The target is a Bet v I/Major latex protein domain-containing protein from Malvoideae.

Target sequence: MGVVTYNYDSTSPVAPARLFKAFVLEADKVWPIAAPHAIQSIEVEANPVPGSIVKINFVEGLPFQYMKHQIGGHDENKFSYSYSLIEGGPLGDKLEKINYENKFEAAVGGGSVCKSSMKFYTFGDYVITEDEIKALIKGSEGVYKAIEAYLLANPDACN

Starting binder sequence: MEFSKVLEMFIFVQELLKELKENSDNPELVEELKKEHKEISRALAMNFDDEKALEKIYERLKKLAERVEEELEEAEQ

The two are predicted to dock like this:
């Protein structure tokens, strides 16, 4: 079992608190509305806690049918959260899980810097490459851009 | 073409299709139009960062919107 860590920053014109609400606190409501071309539904218990499972169901015909995230935790004051991809999506038979730690910080001049840390846990002697990691990040970027567009078009959402 | 503009059009057609479903007495046609919208959904998901593909997707959405709007007008008669 190997572990590869990859850190990635991105920016958004949307304020950190709004991003945090959309991605963490209100994700099950927001994602299907904001990205209906990709996200069919999100299944999660009311008032999820560390260890709770979030199942993301994709629109039929996409490369992945679903993903299961296990919630790690969050900090509403720092706009930070963690979770693990434990089933489905890009895991296949070569990746055991991916651990995510994300934070939204206020950017100088407005909006947010989104800091992401990913830990890839692999089976056997497989070593995930930087190119493979970038492809995974690109796959999630479409949903991120859709949520961002939704928040920009709907000033009252997640406010 | 900007992804957000194409997505906005996609959602607009989605709302038109919901309205048509509520007002049409031709369920086979409604399902045909919804099938095209679903195929466009897949294309949009796979090509969100390809400007030329997005232009083609937007044109597909425009044609679909026009077709749905025609059917809505006929349903009002």
């Amino acid at each position: 079992m190997g572990v590869v860590t990859y850190n990635y920053d991105s920016t958004s014109p949307v304020a950190p608190a709004r991003l945090f609400k959309a991605f963490v606190l209100e994700a099950d409501k927001v994602w299907p509305i904001a990205a209906p071309h990709a996200i069919q539904s999100i299944e999660v218990e009311a008032n999820p806690v560390p260890g709770s499972i979030v199942k993301i169901n994709f629109v039929e015909g996409l490369p992945f049918q679903y993903m299961k995230h296990q919630i790690g935790g969050h900090d509403e004051n720092k706009f930070s959260y963690s979770y693990s991809l434990i089933e489905g999506g890009p895991l296949g038979d070569k990746l055991e899980k991916i651990n995510y730690e994300n934070k939204f910080e206020a950017a100088v001049g407005g909006g947010s810097v989104c800091k992401s840390s990913m830990k890839f846990y692999t089976f056997g002697d497989y070593v995930i490459t930087e190119d493979e990691i970038k492809a995974l990040i690109k796959g999630s970027e479409g949903v991120y851009k859709a949520i961002e567009a939704y928040l920009l078009a709907n000033p009252d959402a997640c406010n | 073409m900007e992804f957000s503009k194409v997505l906005e059009m996609f959602i607009f057609v989605q709302e038109l299709l919901k309205e048509l479903k509520e007002n049409s007495d031709n369920p086979e046609l409604v399902e045909e139009l919804k099938k095209e919208h679903k195929e466009i959904s897949r294309a949009l998901a796979m090509n969100f960062d390809d400007e030329k593909a997005l232009e083609k997707i937007y044109e597909r959405l425009k044609k679909l919107a026009e077709r749905v709007e025609e059917e809505l007008e006929e349903a009002e008669q």

All structures and outcomes here are computed by a prediction model, and real binding may differ.

The first mutant is R42F/A45P, in the binder's second helix. R42 hydrogen-bonds to the backbone of target E60 and lies against G61 and L62, while A45 also touches target L62. The pair is predicted to destabilize the complex severely. The model cannot place this binder reliably. Proline lacks a backbone NH and tends to break helices, making it the likelier cause, although the substitutions are not tested separately.

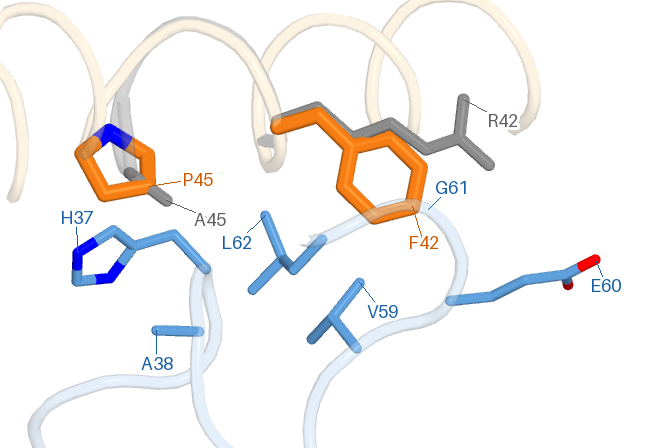
R42F/A45P laid onto the starting design's pose near target H37 and E60 to L62, with old side chains gray, new ones orange and target residues blue. In every panel, a dashed line is a polar contact in that particular model; only those that persist from model to model count as bonds in the text.

Q14M/K34R changes a first-helix glutamine that rests on target P36 and a second-helix lysine with no lasting target contact. Predicted affinity increases, and this mutant becomes the current lead. M14 still meets P36, R34 stays free of the target, and binder R42 gains a hydrogen bond to the backbone of target G61. Nonpolar methionine may suit the proline ring better than an amide does, but either substitution could contribute.

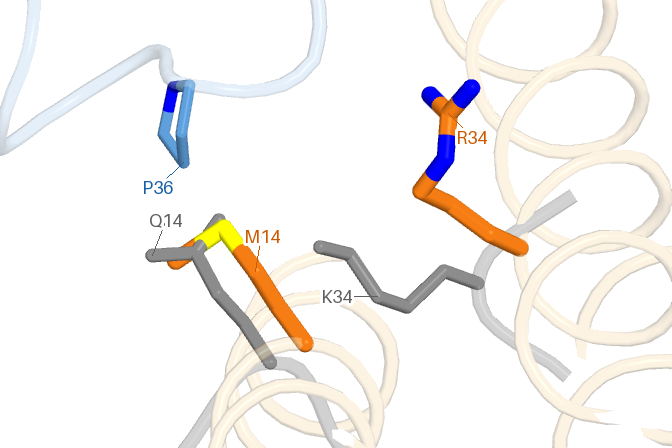
Q14M/K34R, with target P36.

A45N/E71G replaces an alanine that now only grazes target H37 and L62, along with a third-helix glutamate outside the interface. It comes out far behind the current lead in the prediction. N45 lies against target L62 without forming hydrogen bonds, and binder M46 loses target P63. An amide without partners is costly to bury, and glycine may weaken the third helix, so there are two plausible causes.

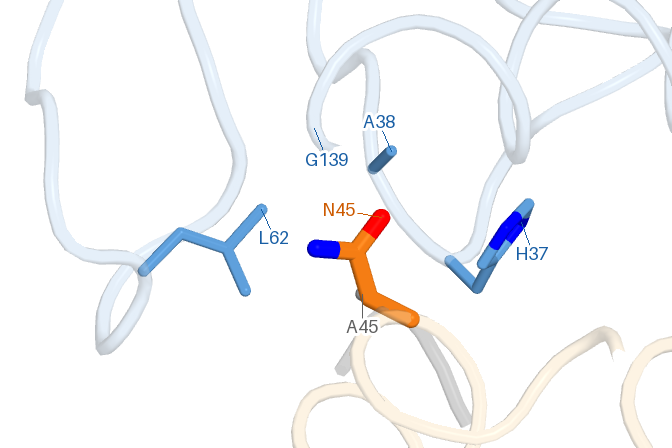
A45N, with target H37, A38, L62 and G139.

K38G/A45N/M46Y combines the same asparagine with two other second-helix substitutions. In the current lead, K38 forms a salt bridge with target E60, A45 makes only marginal contact, and M46 touches target P63. The combination is computed to be favorable and is carried forward.

N45 now hydrogen-bonds to the side chain of target H37 and to the backbone of G139 and V143, while touching L62 and G142. Y46 keeps P63 and extends to target K138 and G139. G38 hardly reaches E60, which in this design pairs with binder R34. Binder R42 shifts toward P63, giving up L62 and its hydrogen bond to G61. The likely lesson is that asparagine is useful when its surroundings let it find partners, though no single substitution can take the credit.

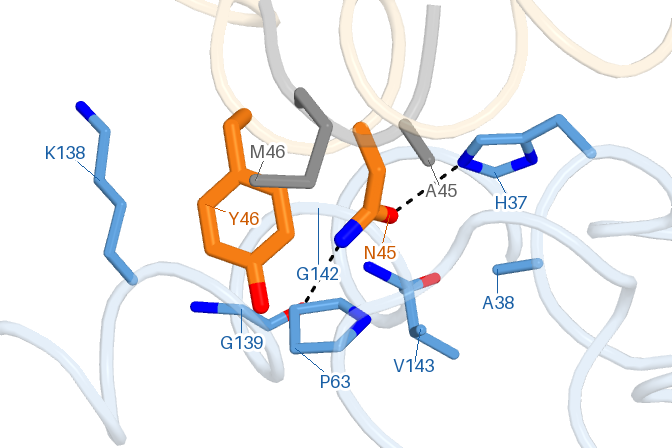
A45N and M46Y, with target H37, P63, K138, G139, G142 and V143.

R34K/N45A/Y46M restores three starting residues. It removes the arginine paired with target E60, the hydrogen-bonded asparagine, and the tyrosine spanning target P63, K138 and G139. Predicted affinity is much lower. K34 makes no salt bridge, A45 touches only L62, and M46 only P63. Binder F10 gains target P36, while R42 loses P63. The restored residues probably matter as a group, since G38 remains and is evidently not enough without them.

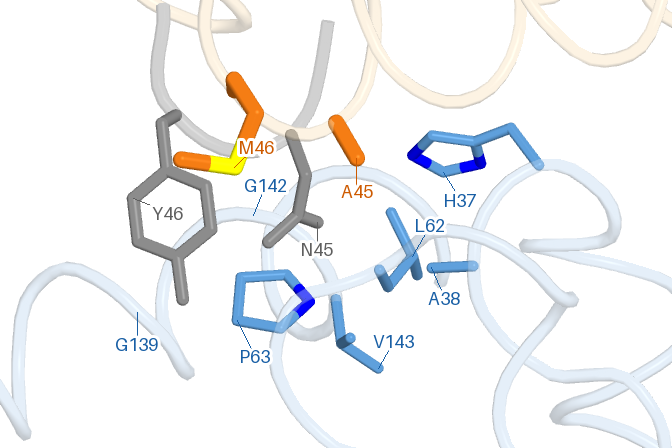
N45A and Y46M, with target H37, L62, P63, G139, G142 and V143.

F48L/D49L alters the loop after the binder's second helix. F48 lies across K138, E141, G142 and K145 of a target helix, and D49 forms a salt bridge with K138. The change is computed to be highly unfavorable, and no trustworthy bound arrangement emerges. Leucine offers neither a broad ring to cover the surface around a glycine nor a charge to pair with lysine, and both losses may count.

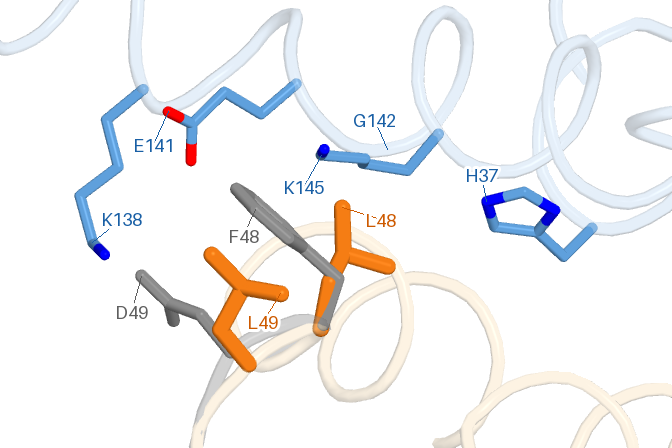
F48L/D49L, with target K138, E141, G142 and K145.

K18R/L29A changes one residue in each of the binder's first two helices, neither in steady contact with the target. Predicted affinity is essentially unchanged, and the current lead stays. The new side chains also remain clear of the target, which probably explains the indifference.

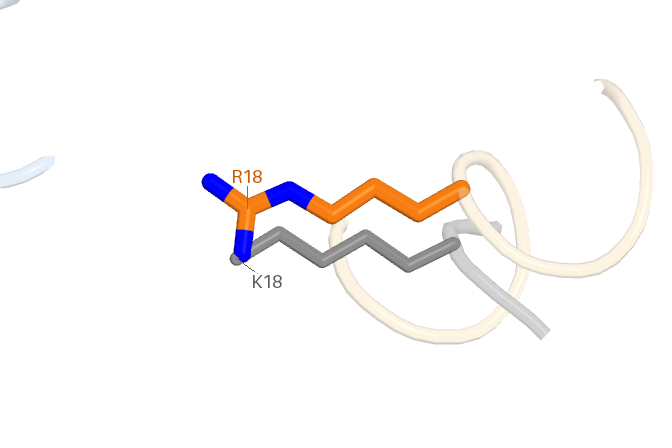
K18R, with no target residue close enough to be drawn.

S4P/R42F/E59R touches all three binder helices. S4 just brushes target A149, R42 lies against target G61 and P63, and binder E59 is outside the interface. This mutant is predicted to stabilize the complex and becomes the current lead. P4 settles against A149, F42 covers target L62 and P63, and R59 makes no steady contact. Both new contacts join nonpolar surfaces, though their separate contributions are unknown. Proline is usually tolerated in a helix's first turn, where its missing NH costs little. That F42 is accepted here also strengthens the suspicion against A45P in the first mutant.

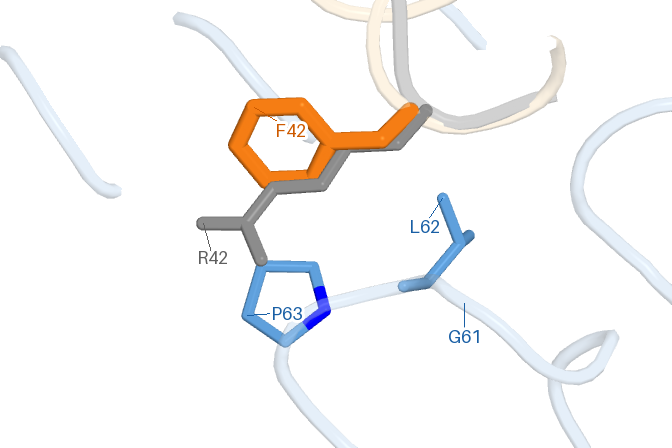
R42F, with target G61, L62 and P63.

F10M/Y46E replaces two aromatic residues: F10, against target H37, and Y46, against target P63, K138 and G139. Predicted affinity decreases sharply. M10 keeps H37, but E46 loses P63 and scarcely reaches the other two, forming no salt bridge with K138. Elsewhere, binder P4 loses A149, L44 and N45 no longer nestle against H37, and binder E31 comes near the like-charged target E60. Losing the tyrosine's broad surface may unsettle the whole interface, although M10 could share the blame.

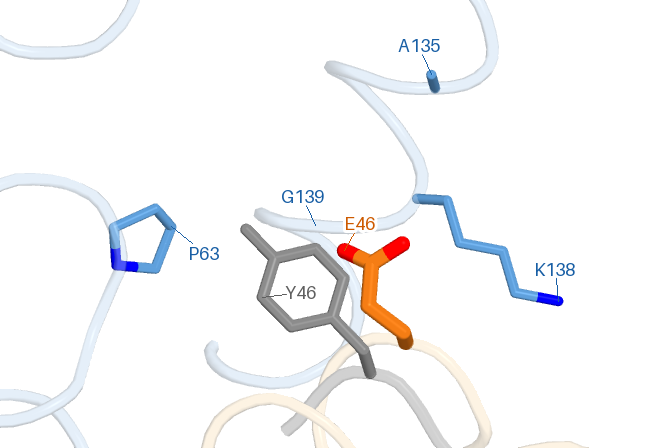
Y46E, with target P63, A135, K138 and G139.

In F10Y/F42K, the residues replaced are the phenylalanine on target H37 and the one on target L62 and P63. The mutant comes out about level in the prediction and is not adopted. Y10 and K42 preserve those contacts. Tyrosine retains the ring, and the hydrocarbon part of lysine can lie along a nonpolar patch, so position 42 apparently need not be aromatic.

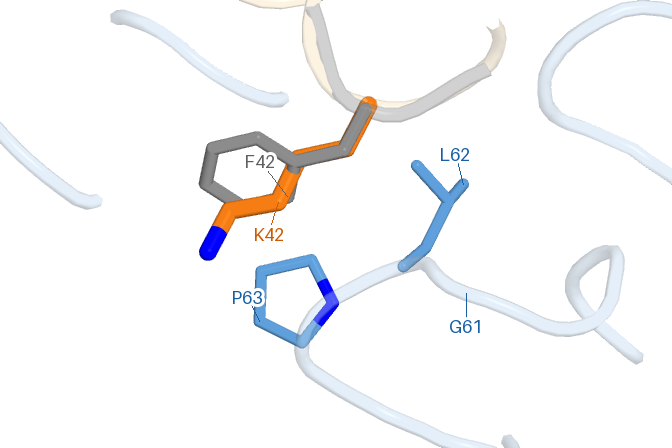
F42K, with target G61, L62 and P63.

P4L/L7S acts near the start of the first helix, where P4 touches target A149 and L7 sits against target H37 and A146. The prediction puts it far behind the current lead. L4 keeps A149 and also reaches target A153, whereas S7 loses steady contact altogether. Serine is probably too short and polar to fill the leucine's place, and the extra reach at position 4 does not appear to compensate.

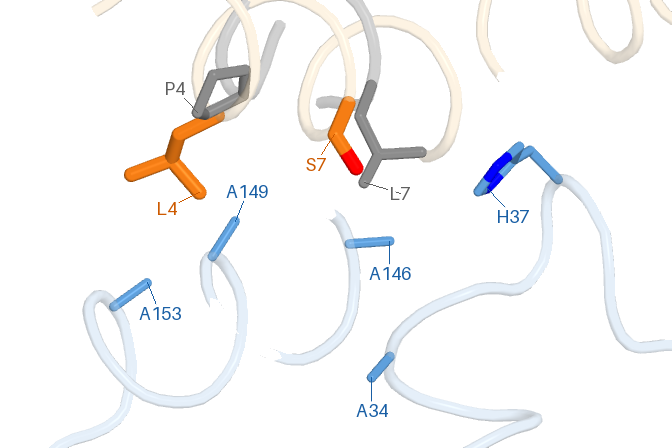
P4L/L7S, with target H37, A146, A149 and A153.

L7V/N45D shortens that same leucine and puts a charge on the residue that hydrogen-bonds to target H37, G139 and V143. A large destabilization of the complex is predicted, with the binder's position too uncertain to read contacts. Aspartate resembles asparagine in shape, but it cannot donate hydrogen bonds to backbone carbonyls and is expensive to bury. Valine may also leave a gap beside H37 and A146.

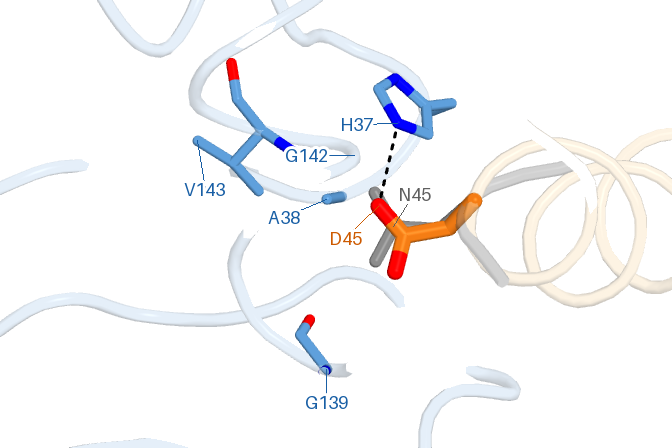
N45D, with target H37, A38, G139, G142 and V143.

L7I/F48L keeps both positions hydrophobic. L7 contacts target H37 and A146, and F48 covers target K138, E141, G142 and K145. Predicted affinity falls steeply. I7 retains only H37, and L48 only E141 and K145. Binder N45 also loses its hydrogen bond to target V143, and D49 its salt bridge with K138. Shape seems to matter as well as hydrophobicity: isoleucine branches closer to the backbone than leucine, and leucine covers less than phenylalanine.

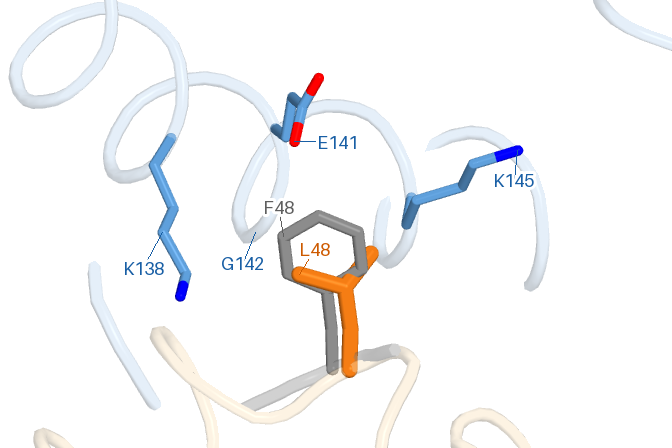
F48L, with target K138, E141, G142 and K145.

F10Y/F42K/K62E revisits the phenylalanines on target H37 and on L62 and P63, and reverses the charge of binder K62, a third-helix residue outside the interface. It is computed to be roughly neutral, so the current lead is kept. Y10 holds H37, K42 now touches only P63, and binder E62 stays away from the target. This again suggests some latitude at positions 10 and 42.

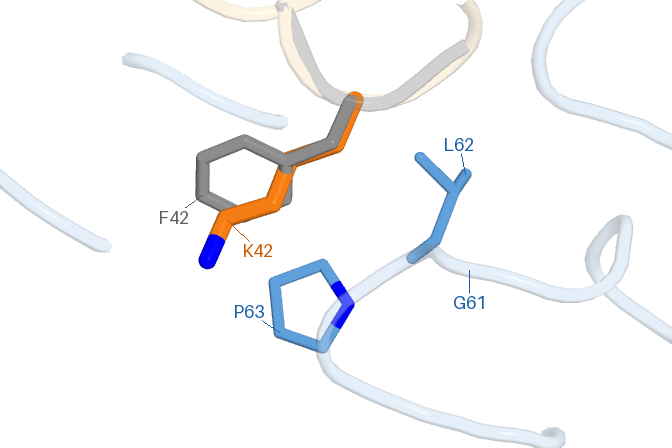
F42K, with target G61, L62 and P63.

F10H/M14P/F42L replaces the side chains resting on target H37, on P36, and on L62 and P63, respectively. Predicted affinity is lower than for the current lead. H10 and L42 keep their partners, but P14 loses P36. Binder S41 also loses its hydrogen bond to the backbone of target H37, while N45 picks up target L62. A proline in the middle of the first helix is the most plausible cause, since it both removes a contact and may distort the helix.

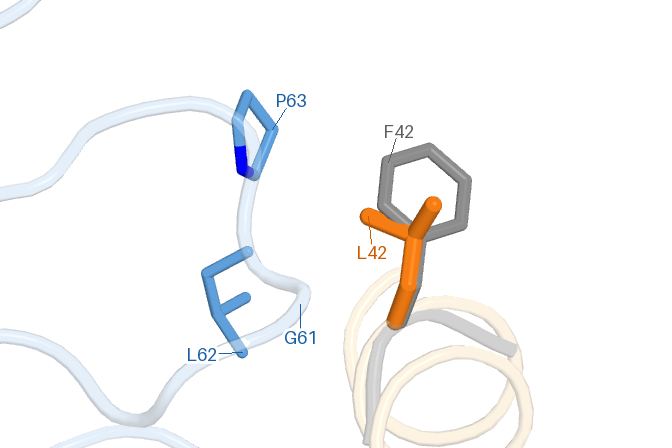
F42L, with target G61, L62 and P63.

F3D/F10Y/R34G changes F3, which lies against target K145 and A146, F10 on target H37, and the arginine paired with target E60. The set is computed to be strongly unfavorable, and the model finds no dependable placement for it. Since F10Y appears in two neutral mutants, suspicion falls on the others. Aspartate replaces a large nonpolar surface with a charge, while glycine removes a salt bridge and may loosen the second helix.

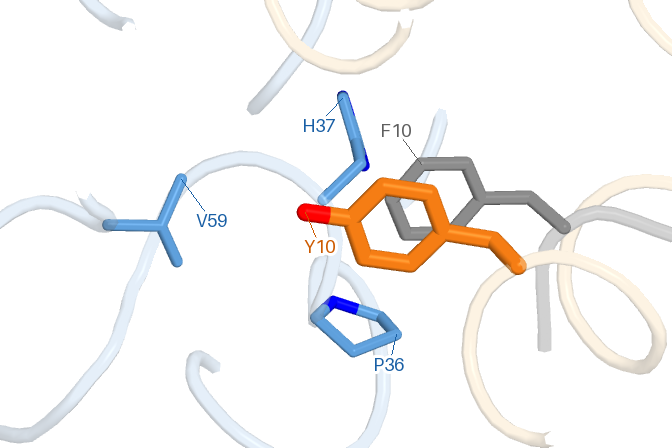
F10Y, with target P36, H37 and V59.

The best design overall is therefore the lead established by S4P/R42F/E59R. It carries S4P/Q14M/K34R/K38G/R42F/A45N/M46Y/E59R, has a confidently modelled interface, and comes out far ahead of the starting binder in the prediction.

Final binder sequence: MEFPKVLEMFIFVMELLKELKENSDNPELVEELRKEHGEISFALNYNFDDEKALEKIYRRLKKLAERVEEELEEAEQ

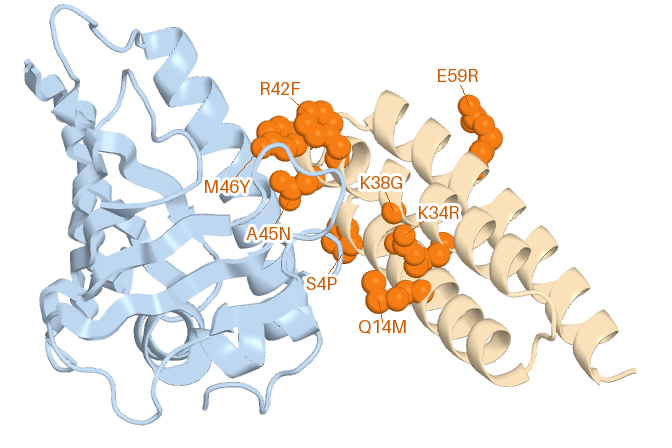
The whole final complex, with the target pale blue, the binder pale orange, and side chains that differ from the start as orange spheres.

For this target, the predictions favor a binder that surrounds H37 and covers the neighboring helix from K138 to A149. At the center, they favor asparagine at binder position 45, placed to hydrogen-bond with target H37 and the backbone of G139 and V143. Binder L7, L44 and a ring at position 10 enclose H37, and S41 bonds to its backbone. Broad aromatic side chains, binder F3, Y46 and F48, suit the target helix, with Y46 also reaching P63. Nonpolar P4 meets target A149, and I11 and M14 meet P36. Binder R34 and D49 supply opposite charges for target E60 and K138. Position 42 accepts phenylalanine or lysine near target P63, and position 10 accepts phenylalanine or tyrosine.

The predictions disfavor mutants with proline in mid-helix, a smaller or differently branched residue at position 7, leucine at 48, or acidic residues at 3, 45 or 46. Because every mutant combines substitutions, these preferences are inferences from recurring patterns and modelled contacts.